The starting design was a 116-residue nanobody (VHH) directed against a DUF4286 family protein.

Target sequence: MPYIIVYITYPTDLAPEVTEKFFEVVKELPFEKELGKETIPVASNANTHGIEVISIMEVKKGKLEEAWAWGRKRMGMFQSIKGLEYEMRLWSTLAEALEGTDYSHPE

Starting nanobody: EVQLVESGGGQVETGGSLRLSCQASGSTEDIYMYAWFRQRPGKEREFVATIDVLNGFTTYGSSVKGRFTISRDNAKSTVYLQMNSLKPEDTAVYYCYAMSLDSSSWGQGTQVTVSS

This is the structural model for those sequences.
């Protein structure tokens, strides 16, 4: 089960607008348990350069295309906010990195 | 399962203050964010304030920024909304909201009425 990790950054003064959009996104495109597990739905940090957000989900076997499409739809709802930037990345789990080695992973 | 119960609502004059409380119970260890929402007469429910459980970061709606403060008790089971410089436009039912890893929960709401 790979991770989809979303990285979001925006200036601090956009926080009210981004927060309103976030609640709209959660309402319109709620997480579907069939896709996987939201390991970290939202983790945030505020610093002198702005606000940084990380969202992490584990994707069920065979659901990667659907989960990626869902993530793109969610991020599409944020695209109207000028000054917000994002990146979606796919990450392997430890278990996936160890597949085909002599080292077993207790799942 | 998380249960949320609001208290502290009531009637107050313009310029007054109220402190709302939200008691969380049940599986509270999975909560990562609390929020206050309100529904003004004839309007849709709108966000008022949020607080991140881990790092304490707060966000406010533009109409309440500078007047309202969200906070948590050190025991981490109670969330507050300090409402200062109240206006008639703040009259609403105020709802506590909690987000957990796989679910969200709403309180029943508490009425706040600001008279002129």
């Amino acid at each position: 089960m790979p991770y989809i990790i979303v990285y979001i950054t925006y200036p601090t003064d956009l926080a009210p607008e981004v927060t309103e959009k976030f609640f709209e996104v959660v309402k319109e495109l709620p997480f579907e348990k069939e896709l996987g597990k939201e390991t970290i739905p939202v983790a945030s940090n505020a610093n002198t350069h702005g606000i940084e957000v990380i969202s992490i989900m584990e994707v069920k076997k065979g659901k990667l295309e659907e989960a990626w499409a869902w993530g793109r739809k969610r991020m599409g709802m944020f695209q109207s906010i000028k000054g917000l930037e994002y990146e979606m990345r796919l990450w392997s789990t430890l278990a996936e990195a160890l597949e085909g080695t002599d080292y077993s992973h207790p799942e | 399962e998380v249960q949320l119960v609001e208290s502290g609502g009531g009637q107050v004059e313009t310029g007054g203050s109220l402190r709302l409380s939200c008691q969380a119970s049940g599986s509270t260890e999975d909560i990562y964010m609390y929020a206050w929402f309100r529904q003004r007469p004839g309007k849709e429910r709108e966000f008022v304030a949020t607080i991140d459980v881990l790092n304490g970061f707060t966000t406010y709606g533009s109409s309440v920024k500078g007047r309202f403060t969200i906070s948590r008790d050190n025991a981490k089971s109670t969330v507050y909304l300090q409402m200062n410089s109240l206006k008639p436009e703040d009259t609403a039912v105020y709802y506590c909201y909690a987000m957990s890893l796989d679910s969200s929960s709403w309180g029943q709401g508490t009425q706040v009425t600001v008279s002129s």

Every complex described here was modeled, and every binding outcome was a prediction rather than a measurement. Residues are numbered sequentially along each chain, without an antibody numbering scheme.

The nanobody sat across a target helix and the neighboring loop and strand. Its M33, F37, F47, T50 and Y97 surrounded target F23 on the helix, while T59 and M99 covered nearby helical residues. Binder Y32 and L101 rested on target P41 in the loop, and N55 and F57 in CDR2 met the strand at target S44 and A46.

## Mutant 1: F57→L and L101→A

Both replacements shrank hydrophobic side chains: F57 in CDR2 had rested on target A46, and L101 in CDR3 on target P41. Computed binding went up, and this mutant became the current lead. L57 only grazed target S44, A46 and I51, A101 stayed against P41, and binder D52 gained a hydrogen bond to S44. Less bulk may have let CDR2 settle differently, but neither replacement could be credited alone.

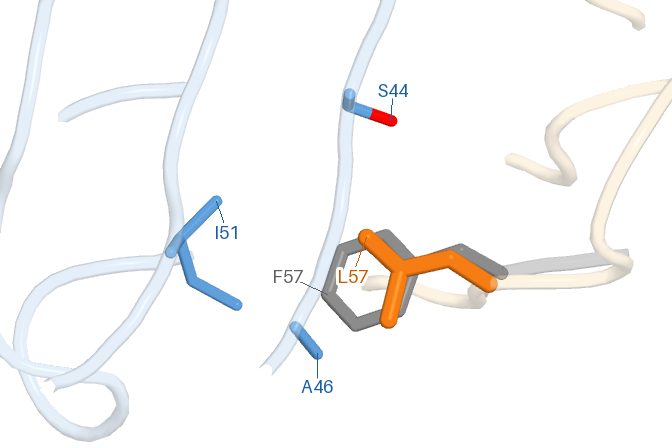
F57→L beside target S44, A46 and I51, with the old side chain in gray, the new one in orange and target residues in blue. Only one of the repeated predictions is pictured each time, with dashes for its possible hydrogen bonds; only those that persist from model to model count as bonds in the text.

## Mutant 2: M33→L and D102→E

M33 in CDR1 had lain against target F22 and F23, while D102 in CDR3 just reached target K33. Predicted binding was about the same, and neither replacement was kept. L33 retained only a glancing contact with F23, whereas E102 met target K37 and hydrogen-bonded to the backbone of target E38. A loss and a gain may have canceled.

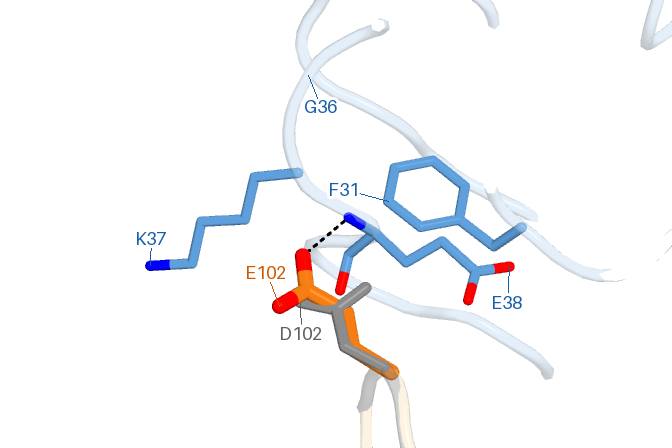
D102→E with target F31, G36, K37 and E38.

## Mutant 3: A101→S

This replacement added a hydroxyl to the small CDR3 side chain touching target P41. The mutant roughly matched the current lead in silico and was set aside. Serine kept the P41 contact, and its hydroxyl apparently found nothing useful to add.

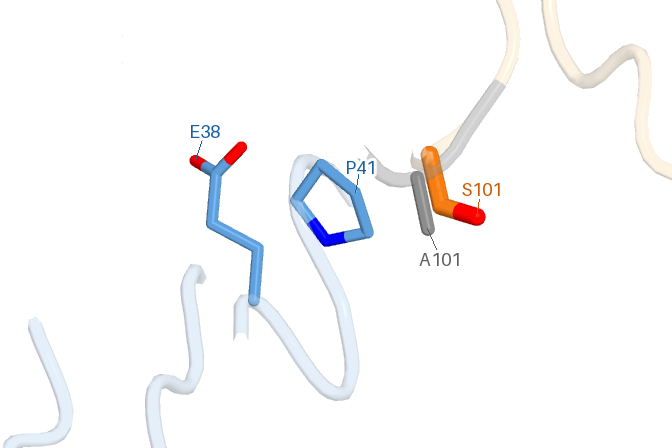
A101→S with target E38 and P41.

## Mutant 4: A101→P

The same alanine beside target P41 became proline, which restricts the backbone. Computed binding held roughly level, so alanine stayed. Proline also rested on P41, suggesting that several compact residues could serve here.

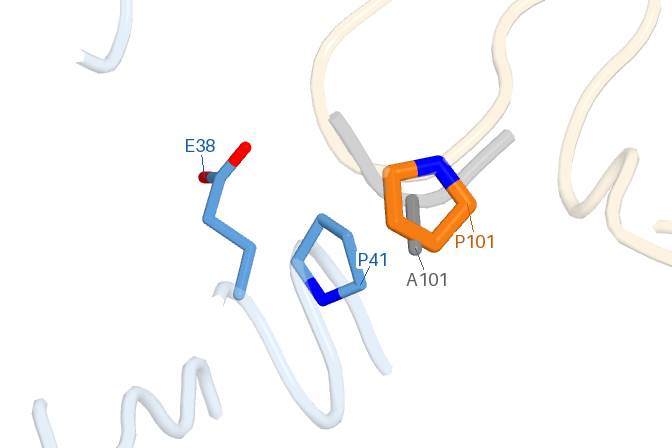
A101→P near target E38 and P41.

## Mutant 5: D52→H

An imidazole ring replaced the CDR2 carboxylate that had hydrogen-bonded to target S44. By the model, the mutant was about as likely to bind as the current lead, which was retained. H52 preserved a hydrogen bond to S44 and lay against both it and target V42, while binder L57 also settled onto S44. These added contacts did not explain the unchanged result.

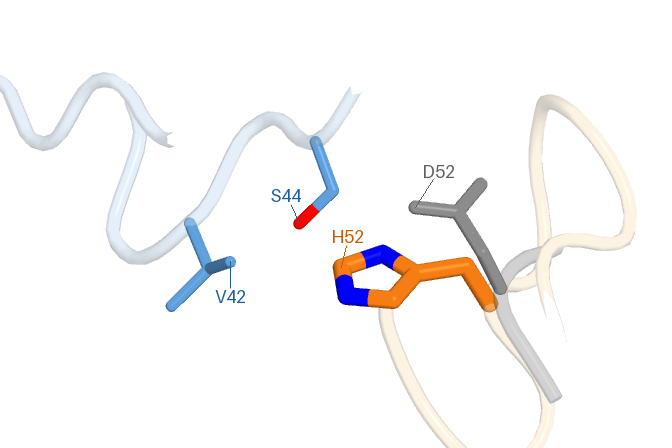
D52→H with target V42 and S44.

## Mutant 6: D102→L

The CDR3 aspartate that brushed target K33 gave way to a nonpolar leucine. This mutant was expected to be a weaker binder and was dropped. L102 made no lasting contact with the target. The replacement may have removed a loose attraction to the lysine while leaving a hydrophobic group exposed to water.

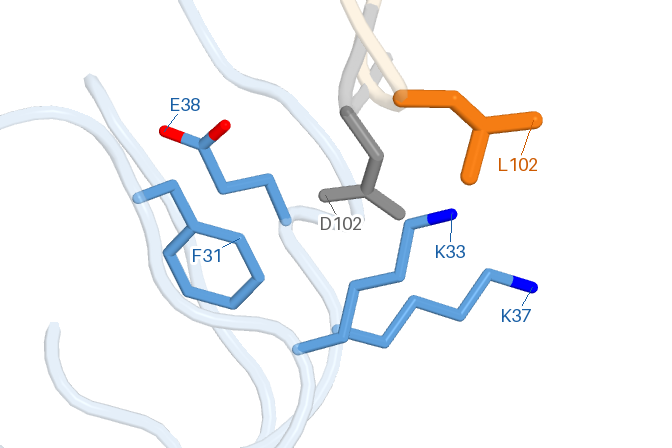
D102→L with target F31, K33, K37 and E38.

## Mutant 7: D52→Q and L57→K

In CDR2, D52 had hydrogen-bonded to target S44, and L57 had lightly touched target S44, A46 and I51. Computed binding fell sharply, and the pair was discarded. The model could not place the nanobody reliably, so no new contacts could be read. A lysine beside nonpolar A46 and I51 may have been costly, but its effect could not be separated from that of the glutamine.

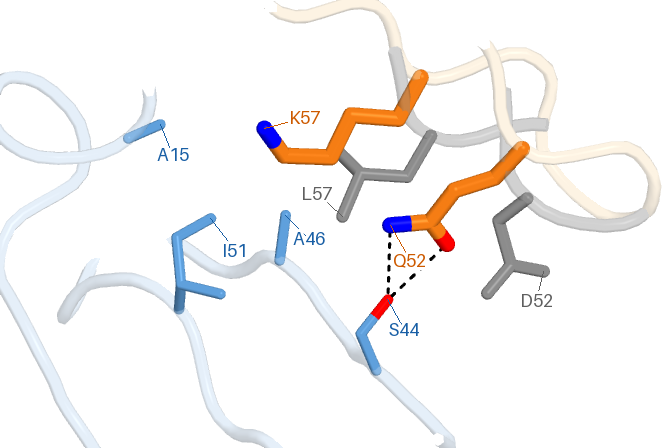
L57→K and D52→Q with target A15, S44, A46 and I51.

## Mutant 8: D52→L

Here the aspartate bonded to target S44 became leucine, whose side chain forms no hydrogen bonds. The mutant outperformed the current lead in silico and took its place. L52 lay against S44 without the polar link. Burying a charged group costs favorable interactions with water, and the old bond may not have repaid that cost.

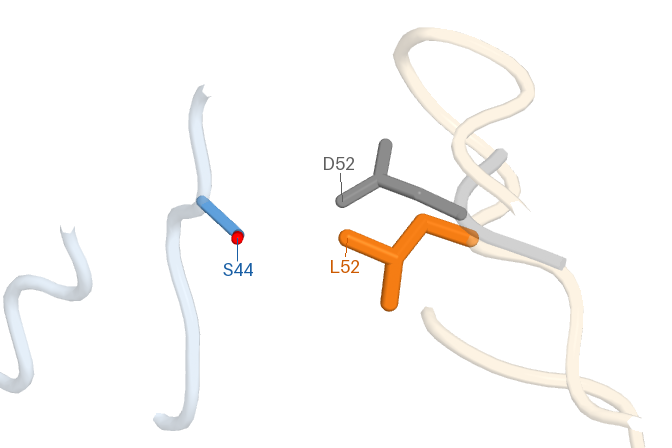
D52→L beside target S44.

## Mutant 9: N55→H

N55 in CDR2 had formed a hydrogen bond to the backbone of target S44. Histidine was predicted to destabilize the complex and was not adopted. H55 also bonded to that backbone, so the contacts did not account for the decline, although the compact amide may have suited the loop better.

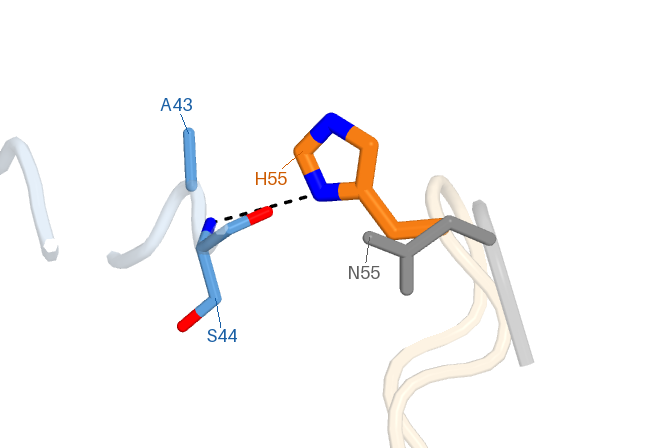
N55→H with target A43 and S44.

## Mutant 10: D102→E

In the current lead, D102 had no persistent target contact, and glutamate extended its charge by one methylene group. Computed binding was essentially unchanged, and aspartate remained. E102 found no steady partner either, so extra reach alone seemed insufficient in this background.

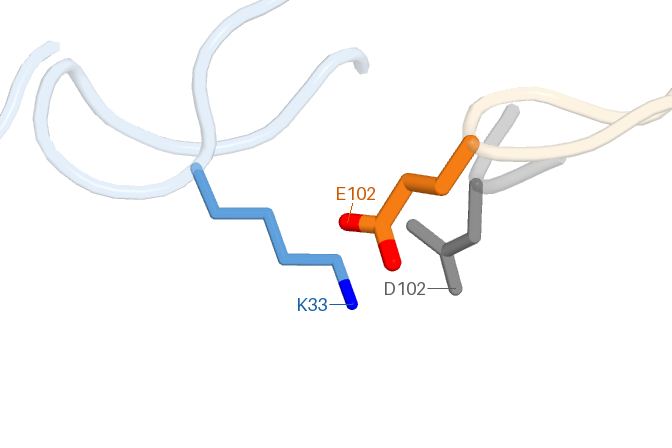
D102→E near target K33.

## Mutant 11: Y32→G

Glycine removed the CDR1 ring that had covered target P41 and V42. The model made this mutant less likely to bind, and tyrosine was kept. G32 had no stable hold on the target, and binder F47 lost its contact with target P16. The broad ring probably supplied packing against the target loop and helped seat the nanobody.

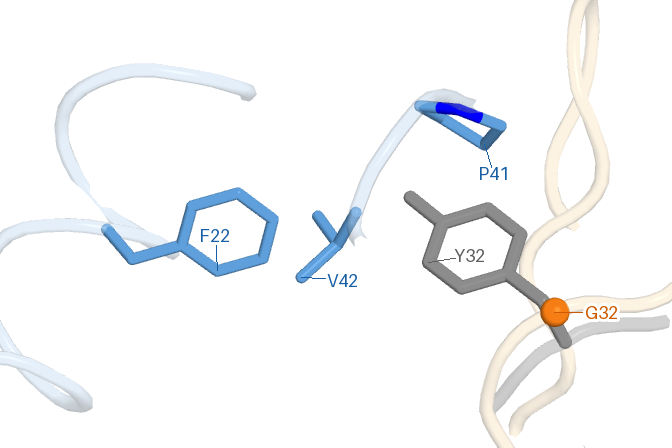
Y32→G with target F22, P41 and V42.

## Mutant 12: S100→L and D102→E

Neither of these CDR3 residues had touched the target consistently. The pair was predicted to stabilize the complex, and both replacements entered the current lead. L100 only skimmed target E38 and P41, but E102 lay against target F31, K33 and E38 and made hydrogen bonds with E38 involving the backbones of both residues. Binder Y32 exchanged its contact with target V42 for one with I40 and a bond to the T39 backbone, while binder M33 lost target F22. Since D102→E alone had been neutral, leucine may have reshaped CDR3 so that glutamate could engage.

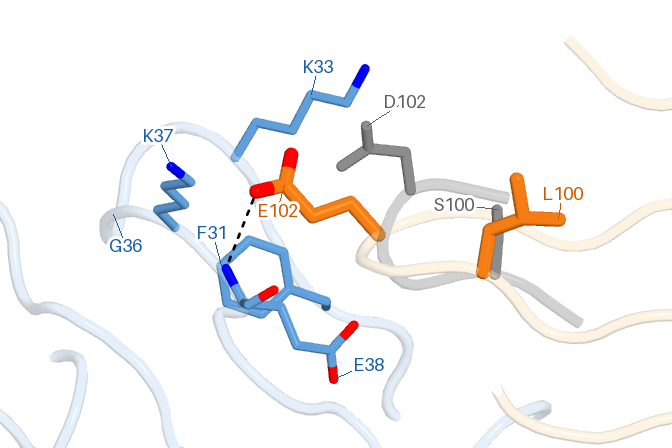
D102→E and S100→L with target F31, K33, G36, K37 and E38.

## Mutant 13: Y32→L and A35→L

In CDR1, Y32 had bonded to the target T39 backbone and rested on I40 and P41, while A35 had just reached target F23. The mutant was expected to be a much weaker binder and was rejected. No dependable bound arrangement emerged. Loss of the tyrosine, crowding around F23, or both could have been responsible.

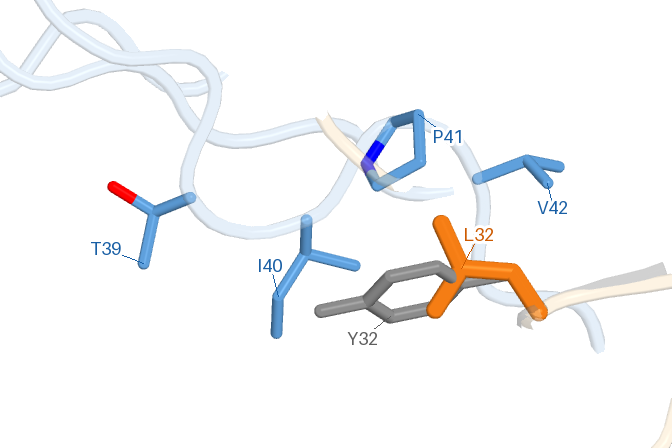
Y32→L, laid onto the earlier design's pose, with target T39, I40, P41 and V42.

## Mutant 14: Y32→L and L100→G

The tyrosine spanning target T39 to P41 again became leucine, and glycine replaced the CDR3 leucine that skimmed target E38 and P41. This mutant underperformed by a wide margin in silico, leaving the current lead in place. L32 held only P41, which G100 scarcely reached, and binder E102 lost its F31 contact and its hydrogen bonds to E38. This was consistent with L100 supporting E102, although the two replacements were not separated.

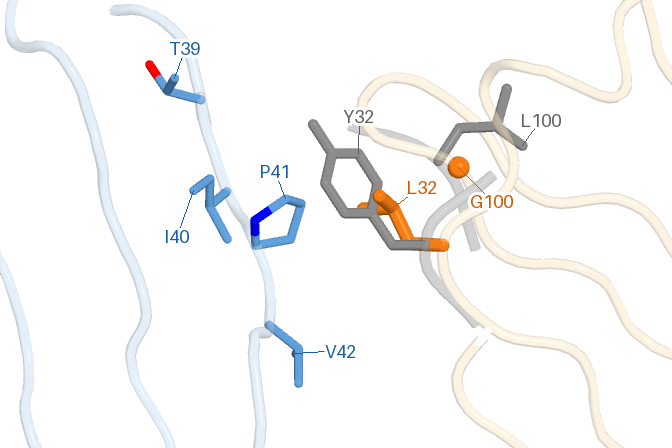
Y32→L and L100→G with target T39, I40, P41 and V42.

## Mutant 15: L52→M

The branched CDR2 leucine against target S44 became a longer, more flexible methionine. Computed binding rose, and the mutant became the current lead. M52 lay against target V42 and A43, and binder M99 picked up a contact with target V26. Methionine probably reached a more hydrophobic patch than leucine had, without the polar atoms that histidine had brought there.

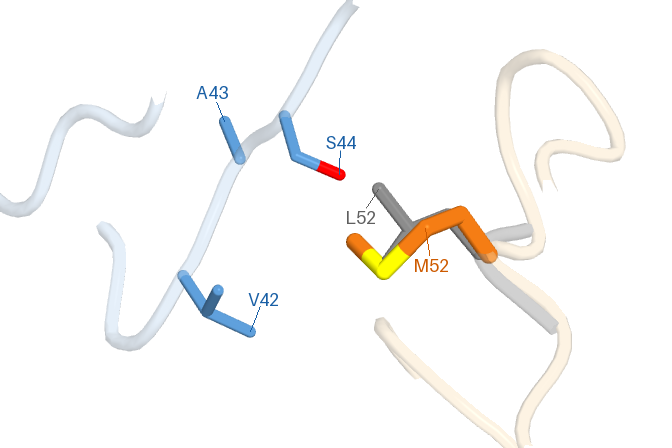
L52→M with target V42, A43 and S44.

## Mutant 16: Y32→N and L57→T

Smaller polar residues replaced Y32, which had engaged target T39, I40 and P41, and L57, which by now rested on target S44 and N45. Computed binding went down, and neither was carried forward. N32 touched P41 and V42 and bonded to the V42 backbone, T57 only brushed S44, and binder T59 lost target A15 and T19. The new bond apparently did not offset the lost contacts, though neither replacement could be blamed alone.

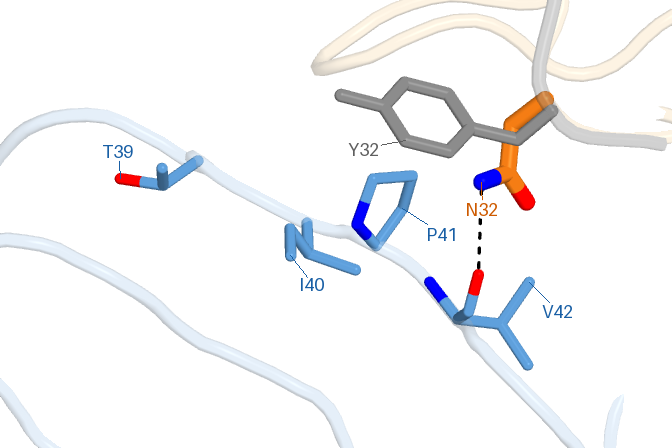
Y32→N with target T39, I40, P41 and V42.

## Final design

Mutant 15 was the best design overall and was expected to be a far stronger binder than the start, with a confidently modeled interface. It carried D52→M, F57→L, S100→L, L101→A and D102→E.

Final nanobody: EVQLVESGGGQVETGGSLRLSCQASGSTEDIYMYAWFRQRPGKEREFVATIMVLNGLTTYGSSVKGRFTISRDNAKSTVYLQMNSLKPEDTAVYYCYAMLAESSSWGQGTQVTVSS

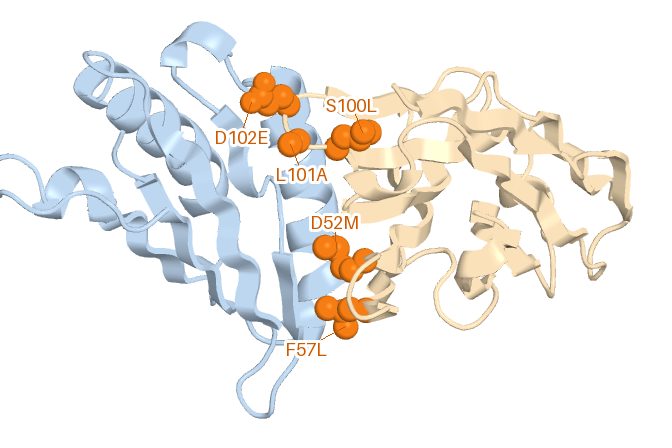
The whole final complex, with the target in pale blue, the binder in pale orange and side chains that differ from the start as orange spheres.

## What the predictions favored

The favored design kept a largely aromatic and hydrophobic cradle around target F23, built from binder M33, F37, F47, T50 and Y97, with T59 and M99 extending along the helix. Most of these positions were never varied. Along target V42 to N45, the predictions favored a nonpolar residue at binder position 52, methionine above leucine, and asparagine over histidine at 55, with leucine retained at 57. Along target E38 to P41, they favored tyrosine at 32, offering both packing and a hydrogen bond, and leucine at 100 together with glutamate at 102. Position 101 tolerated alanine, serine or proline.

The model disfavored leucine at 102 and every mutant lacking Y32, although only glycine was tested there alone. The combinations to avoid most were Q52 with K57, and L32 with either L35 or G100.